# Nanobody substitutions at the surface of a Lokiarchaeota Sm domain

The nanobody in this series covered a surface of the Sm domain-containing protein from Candidatus Lokiarchaeota made mostly of β-strands, with an adjoining loop and helix. Aromatic and aliphatic side chains lay there among charged and polar ones.

Target sequence: MSNQNNRNKNPLNILQAAQNSQILLRLKDGTEYRGLLKEIDAYMNMILENCTELMEGSPVAKYSEIFIRGNNLLFIKPDASQIM

Starting nanobody: EVQLVESGGGLVQPGGSLRLSCAASGFSLSDALFIHWVRRAPGKGEELVARILLHFGTTYYADSVKGRFTISADISKNTAYLQMNSLRVEDTAVYYCARQLLGDVVVVSPEYADHWGQGTLVTVSS

Predicted complex (target, then binder):
């Protein structure tokens, strides 16, 4: 199979390829954020722009920019509403 | 006691340059924090000009100053800087530096800064 599989498994390359894309993330406390991923580092520290904060699925706030320390992150994924 | 002291303002002609300093005391710039530069023109509200996330060196610039202003910091002098090039009349304002502590989740805005300097006046006029 192609060498692309080895390159795609590099966590830093995958994370950097997600920059400037719409994402959904969930923190360990259950809070979720939707927004544009502007910056991310190898420790999963992130800056999101044009964020919507969700609690129990319901939007509760909007922020122009939020910083999230990676150790609070439960998961991050592409925003399905944008992809679909 | 936490203090931020701005300096370096003055009168300059359009096209000129100034470097503003924000000297910190009572804390280290090596701590996990943001430094914001915010300006206020007479009769106007606050405008975020630039900020730096000191721990990672990540920067932001307002569209109105992008390409002309550069934010930086010298940890050994515990001082942040705003280099302002190609100054325009509309850059005339009092410039403030402000500290925002970094937490596990923070809304990035000078509205959540916990300490502000007294400001330094920049006047761009021929």
């Amino acid at each position: 199979m192609s060498n692309q599989n080895n390159r795609n498994k590099n966590p830093l390359n995958i994370l950097q390829a997600a920059q400037n894309s719409q994402i959904l993330l969930r923190l360990k406390d259950g809070t979720e954020y939707r927004g544009l991923l502007k910056e991310i580092d190898a420790y999963m520290n992130m800056i999101l722009e044009n964020c919507t904060e969700l609690m129990e699925g319901s939007p509760v706030a909007k922020y122009s920019e939020i910083f999230i320390r990676g150790n609070n992150l439960l998961f991050i994924k592409p925003d399905a509403s944008q992809i679909m | 006691e936490v203090q931020l002291v701005e300096s370096g303002g003055g009168l300059v002609q359009p096209g000129g340059s100034l470097r503003l300093s924000c000297a910190a005391s009572g804390f280290s710039l090596s701590d996990a924090l943001f430094i914001h530069w915010v300006r206020r023109a007479p009769g106007k509200g606050e405008e975020l000009v630039a900020r730096i996330l000191l721990h990672f060196g990540t920067t932001y610039y307002a569209d109105s100053v992008k390409g002309r202003f550069t934010i930086s910091a010298d940890i050994s002098k515990n001082t942040a800087y705003l280099q302002m090039n190609s100054l325009r009349v509309e850059d005339t304002a009092v410039y403030y530096c402000a500290r925002q502590l970094l937490g596990d989740v923070v809304v990035v805005s000078p509205e959540y800064a916990d300490h502000w300097g007294q400001g330094t006046l920049v006047t761009v006029s021929s």

Residues are numbered sequentially along each chain, not by an antibody scheme. The binder's CDR3 ran alongside the target, with Asp104, Val106 and Val108 forming backbone hydrogen bonds to target Arg69, Phe67 and Glu65, respectively. CDR2 met target Glu39, Asn45 and Glu65.

All structures and changes in binding were predicted by computation, and none was confirmed by measurement. Each design was compared with the working design, the best one up to that point.

## Leucine in place of Gly103

Leucine in place of Gly103 in CDR3 was expected to weaken binding. Like glycine, it only grazed target Phe67 and Arg69. Binder Val105 gained contact with target Ile68, while binder Asp104 lost its salt bridge to target Arg69. The cost may have been indirect, through a shift of the loop, and glycine stayed.

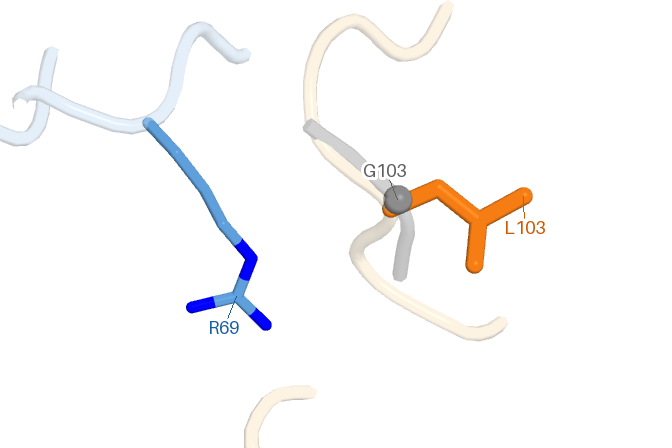
Leucine (orange) in place of Gly103 (gray), with target Arg69 (blue). In every panel, a dashed line is a polar contact in that particular model; the text follows the consensus of the predictions, so the two can differ.

## Tyrosine in place of Val105

For tyrosine in place of Val105 in CDR3, the prediction was much weaker binding. Valine had rested against target Tyr33. The variant could not be placed reliably on the target, so a poor fit of the ring was only an inference. Valine was retained.

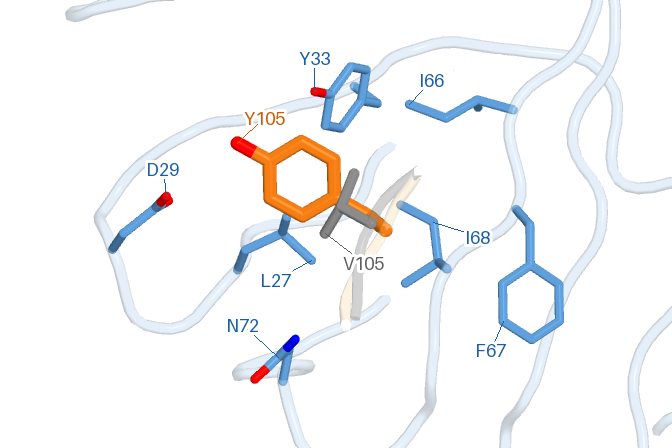
Tyrosine in place of Val105, with target residues including Tyr33, Ile66 and Ile68.

## Histidine in place of Val108

Predicted binding with histidine in place of Val108 worsened sharply. This CDR3 valine had paired with the backbone of target Glu65 and packed against Glu65 and Ile66. No dependable complex emerged with histidine, whose larger, polar ring may have disturbed that pairing. It was set aside.

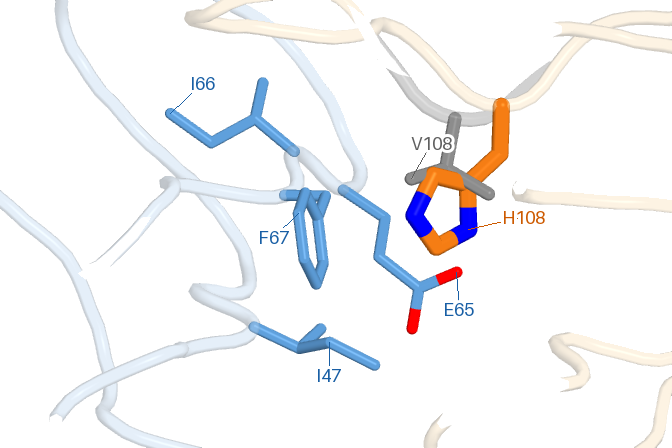
Histidine in place of Val108, with target Ile47, Glu65, Ile66 and Phe67.

## Isoleucine in place of His55

The binder received isoleucine in place of His55 in CDR2, and better computed binding followed. Histidine had made no lasting contact, whereas isoleucine lightly touched target Asp41, Asn45 and Phe67. A nonpolar side chain probably suited the edge of the phenylalanine ring. Although binder Thr58 lost its packing against target Glu39, this became the working design.

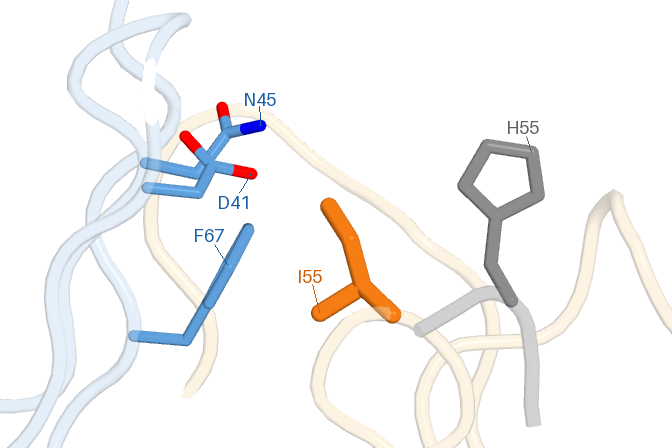
Isoleucine in place of His55, with target Asp41, Asn45 and Phe67.

## Phenylalanine in place of Val108

The design with phenylalanine in place of Val108 fell far below the working design in predicted binding. Valine's contacts with target Glu65 and Ile66 gave way to an uncertain placement. Since a nonpolar ring had now fared like histidine, bulk seemed a likely difficulty, and valine stayed.

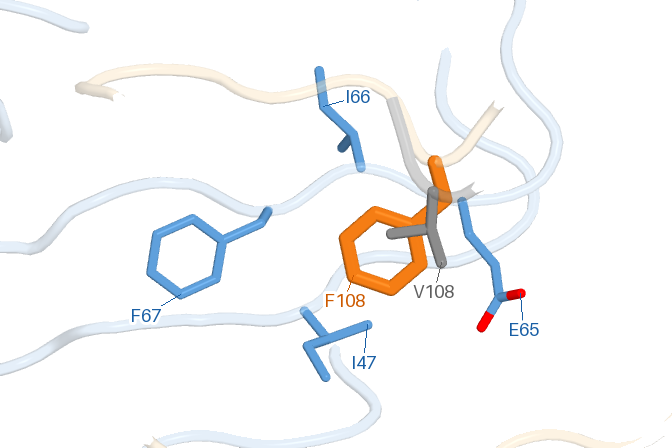
Phenylalanine in place of Val108, with target Ile47, Glu65, Ile66 and Phe67.

## Phenylalanine in place of Asp104

Phenylalanine in place of Asp104 in CDR3 was expected to weaken binding. It kept the backbone bond to target Arg69 and lay against Arg69 and Asn72, but lost aspartate's hydrogen bond to Asn72. Binder Thr58 regained contact with target Glu39. The polar patch apparently preferred a small polar partner, and aspartate remained.

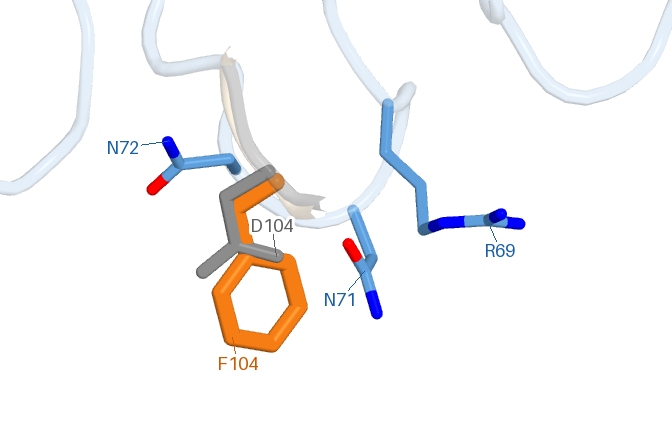
Phenylalanine in place of Asp104, with target Arg69, Asn71 and Asn72.

## Lysine in place of Arg51

For lysine in place of Arg51 in CDR2, the prediction was essentially unchanged binding. Both side chains formed a salt bridge with target Glu65, suggesting that either positive group could serve. The working design kept arginine.

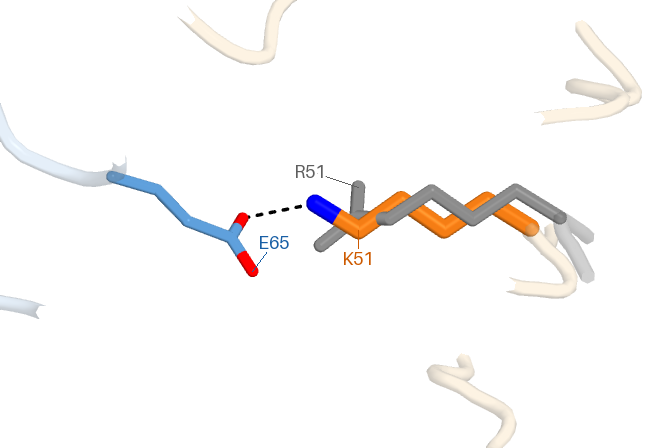
Lysine in place of Arg51, with target Glu65.

## Tyrosine in place of Val107

Modelled binding with tyrosine in place of Val107 in CDR3 worsened. Valine had packed against target Tyr63. Tyrosine preserved that contact, reached target Ile66 and hydrogen-bonded to target Tyr33 and Glu53. These added contacts did not explain the decline, although new hydrogen bonds need not repay the cost of displacing water. Valine was retained.

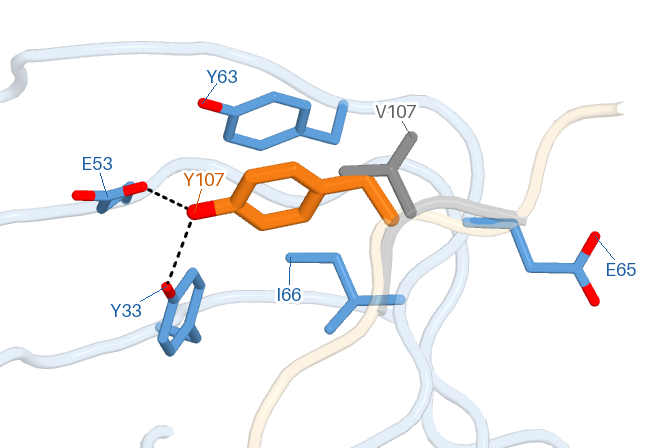
Tyrosine in place of Val107, with target Tyr33, Glu53, Tyr63, Glu65 and Ile66.

## Isoleucine in place of Val106

CDR3 was given isoleucine in place of Val106, and predicted binding suffered. Both residues paired with the backbone of target Phe67 and packed against it. Binder Thr58 regained target Glu39, but binder Val105 lost contact with target Ile66. The extra carbon may have nudged the paired segment, and the substitution was dropped.

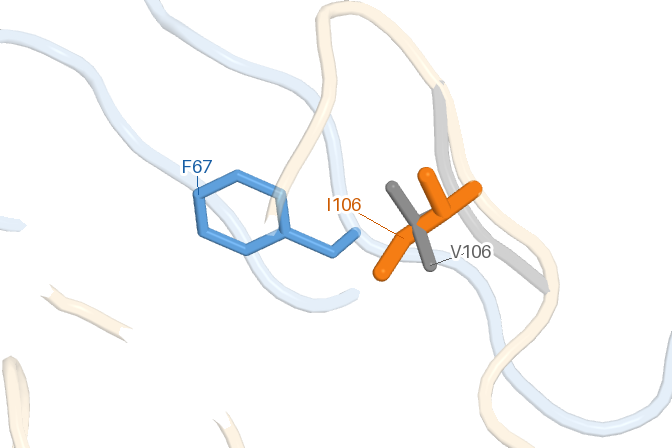
Isoleucine in place of Val106, with target Phe67.

## Tryptophan in place of Val107

The design with tryptophan in place of Val107 greatly underperformed the working design in predicted binding. Valine had sat against target Tyr63, whereas this variant had no trustworthy bound arrangement. Together with the tyrosine result, this suggested that large rings fitted poorly here. Valine stayed.

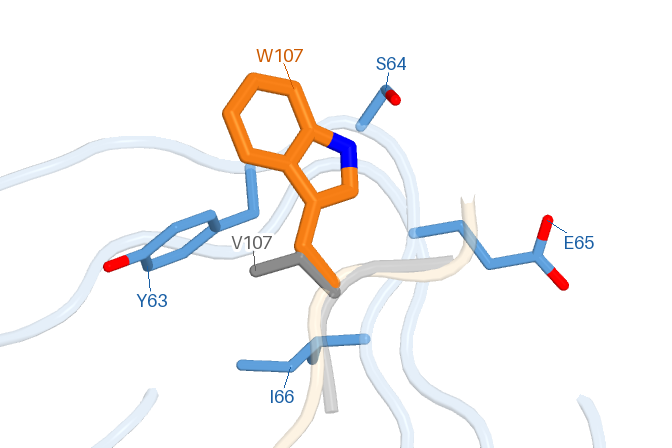
Tryptophan in place of Val107, with target Tyr63, Ser64, Glu65 and Ile66.

## Methionine in place of Leu102

Methionine in place of Leu102 in CDR3 was expected to improve binding. Both residues lay against target Phe67, so the contacts alone did not account for the gain. The flexible, unbranched methionine may have followed the aromatic surface more closely. It joined Ile55 in the working design.

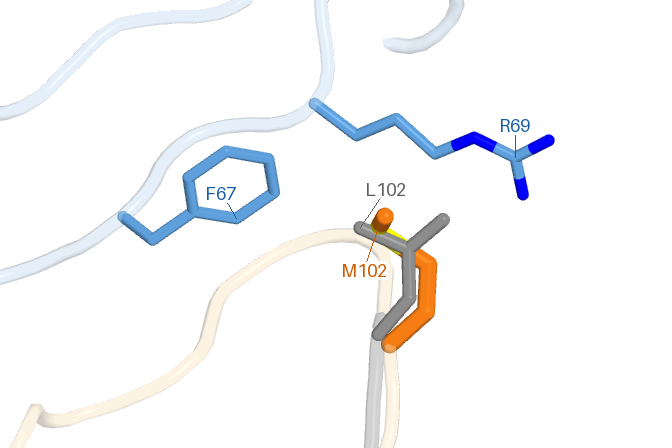
Methionine in place of Leu102, with target Phe67 and Arg69.

## Asparagine in place of Val108

For asparagine in place of Val108, the prediction was weaker binding. Asparagine kept valine's contacts with target Glu65 and added a hydrogen bond to it, but no longer packed against target Ile66. Binder Phe56 and Val107 gained contacts with target Ile47 and Ile66, respectively. Position 108 seemed to need a side chain both compact and nonpolar, and valine remained.

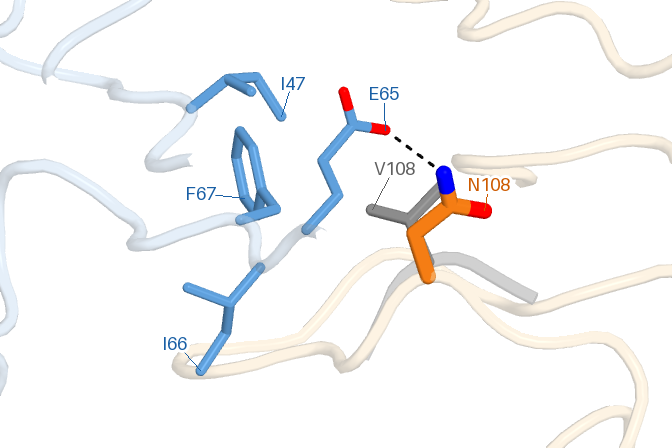
Asparagine in place of Val108, with target Ile47, Glu65, Ile66 and Phe67.

## Threonine in place of Val106

Computed binding with threonine in place of Val106 worsened greatly, and no reliable complex was obtained. Threonine resembles valine in shape but exchanges a methyl group for a hydroxyl, which plausibly suited the nonpolar contact with target Phe67 poorly. Given the isoleucine result, both size and polarity appeared to matter. Valine was kept.

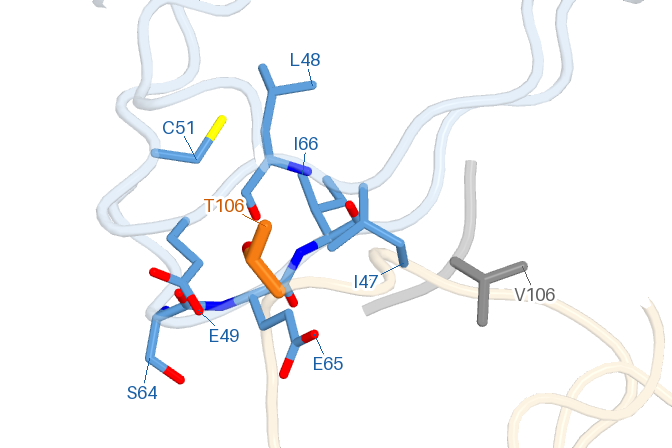
Threonine in place of Val106, superimposed on the earlier design's pose, with target residues including Ile47, Glu65 and Ile66.

## Asparagine in place of Asp104

The binder received asparagine in place of Asp104, with no net effect on predicted binding. The backbone bond to target Arg69 and the packing against Asn72 persisted, and binder Phe56 gained contact with target Ile47. The negative charge thus appeared dispensable, although aspartate was carried forward.

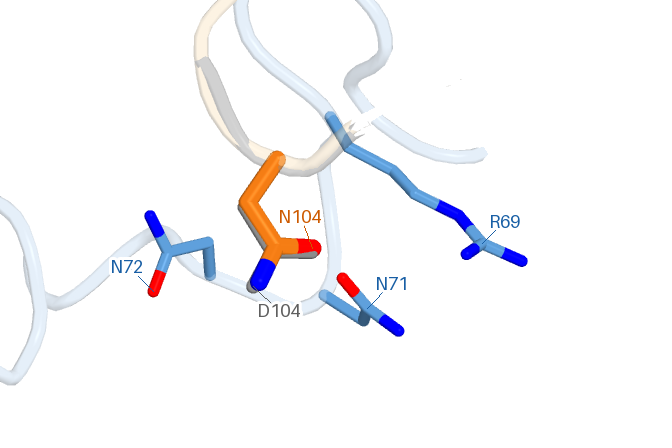
Asparagine in place of Asp104, with target Arg69, Asn71 and Asn72.

## Glutamine in place of Gly103

The design with glutamine in place of Gly103 roughly matched the working design in predicted binding. Either residue merely brushed target Phe67 and Arg69. Target Arg69 gained packing from binder Met102 and a salt bridge from binder Asp104, while binder Val107 reached target Ile66. Glycine stayed, but the tolerance of glutamine argued against size alone as the cause of leucine's penalty.

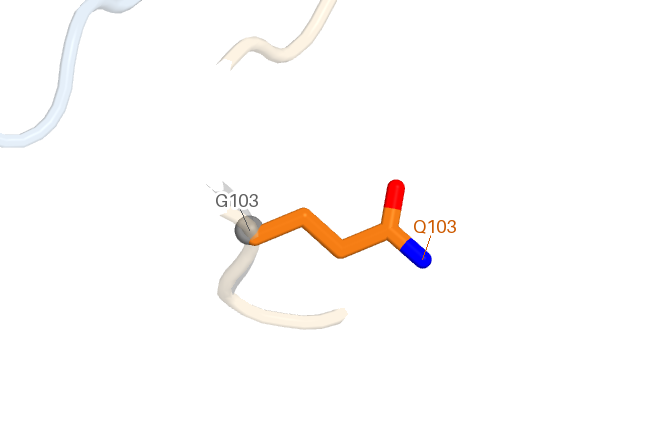
Glutamine in place of Gly103, with no target residue near enough to be drawn.

## Serine in place of Thr58

Serine in place of Thr58 in CDR2 was expected to leave binding about as it was. Serine hydrogen-bonded to target Glu39, which threonine had scarcely reached. Binder Phe56 and Met102 also gained contacts with target Ile47 and Arg69, respectively. Competition from water may have limited the new bond's value, and threonine was retained.

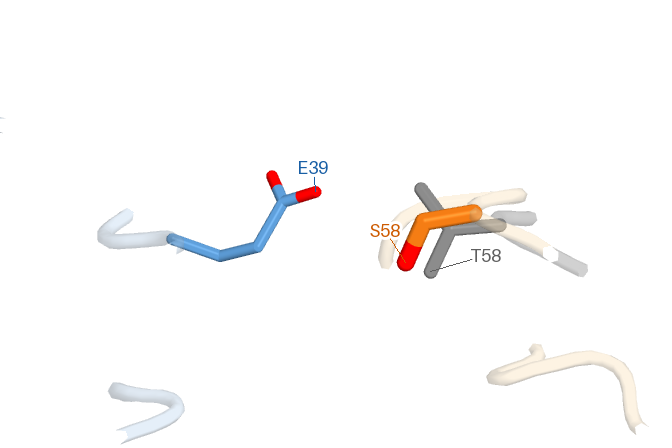
Serine in place of Thr58, with target Glu39.

## Valine in place of Phe34

For valine in place of Phe34 in CDR1, the prediction was improved binding. Phenylalanine had grazed target Ile47, and valine made no consistent contact. Binder Phe56, however, gained packing against target Met46, Ile47 and Phe67. Removing one ring probably let the other settle onto this nonpolar patch. Val34 entered the working design.

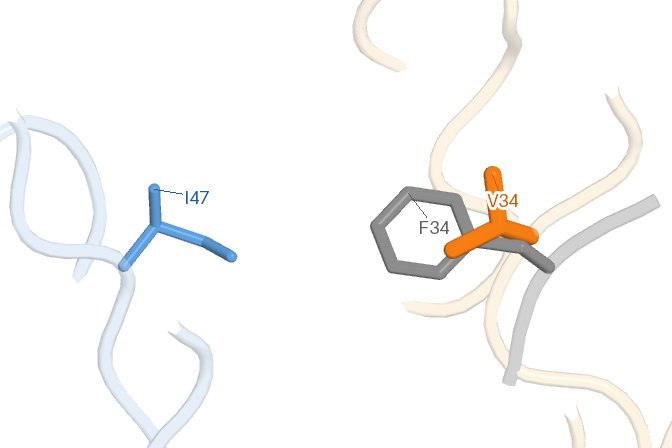
Valine in place of Phe34, with target Ile47.

## Tryptophan in place of Val105

Predicted binding with tryptophan in place of Val105 worsened. In the working design, valine lay against target Ile66 and Ile68. Tryptophan spread across target Leu27, Tyr33, Tyr63 and Ile66 but lost Ile68. As with tyrosine, a flat ring seemed less suitable than a compact branched group, though size alone could not explain tyrosine's larger penalty. Valine stayed.

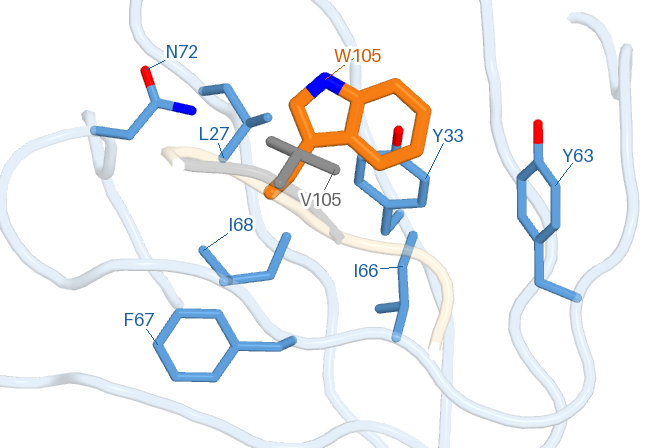
Tryptophan in place of Val105, with target residues including Leu27, Tyr33, Tyr63, Ile66 and Ile68.

## The resulting design and the target's preferences

The best design carried valine in place of Phe34, isoleucine in place of His55 and methionine in place of Leu102. It ranked far above the starting nanobody in predicted binding, and its interface was modelled with confidence.

Final nanobody: EVQLVESGGGLVQPGGSLRLSCAASGFSLSDALVIHWVRRAPGKGEELVARILLIFGTTYYADSVKGRFTISADISKNTAYLQMNSLRVEDTAVYYCARQLMGDVVVVSPEYADHWGQGTLVTVSS

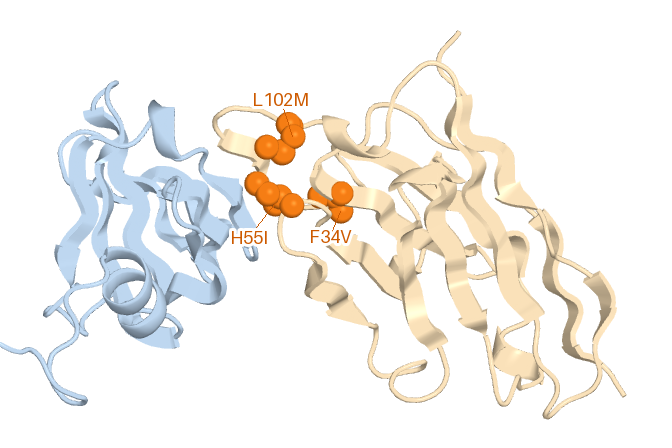
The whole final complex, with the target in pale blue, the binder in pale orange and the side chains that differ from the start as orange spheres.

The predictions favored a CDR3 whose backbone paired with target Arg69, Phe67 and Glu65 through binder positions 104, 106 and 108. Valine outranked every alternative tried from 105 to 108. The changes to avoid were aromatic rings at 105, 107 and 108, polar groups at 106 and 108, and even the slightly larger isoleucine at 106.

Around target Phe67, the predictions favored nonpolar packing from binder Leu33, Ile55, Phe56, Met102 and Val106. Binder Leu53 and Phe56 covered target Ile47, with the small valine at binder position 34 apparently leaving Phe56 room.

The remaining binder positions allowed more choice. The predictions accepted arginine or lysine at 51 opposite target Glu65, and threonine or serine at 58 beside target Glu39. They preferred glycine or glutamine to leucine at 103, and a small polar residue, aspartate or asparagine, to phenylalanine at 104.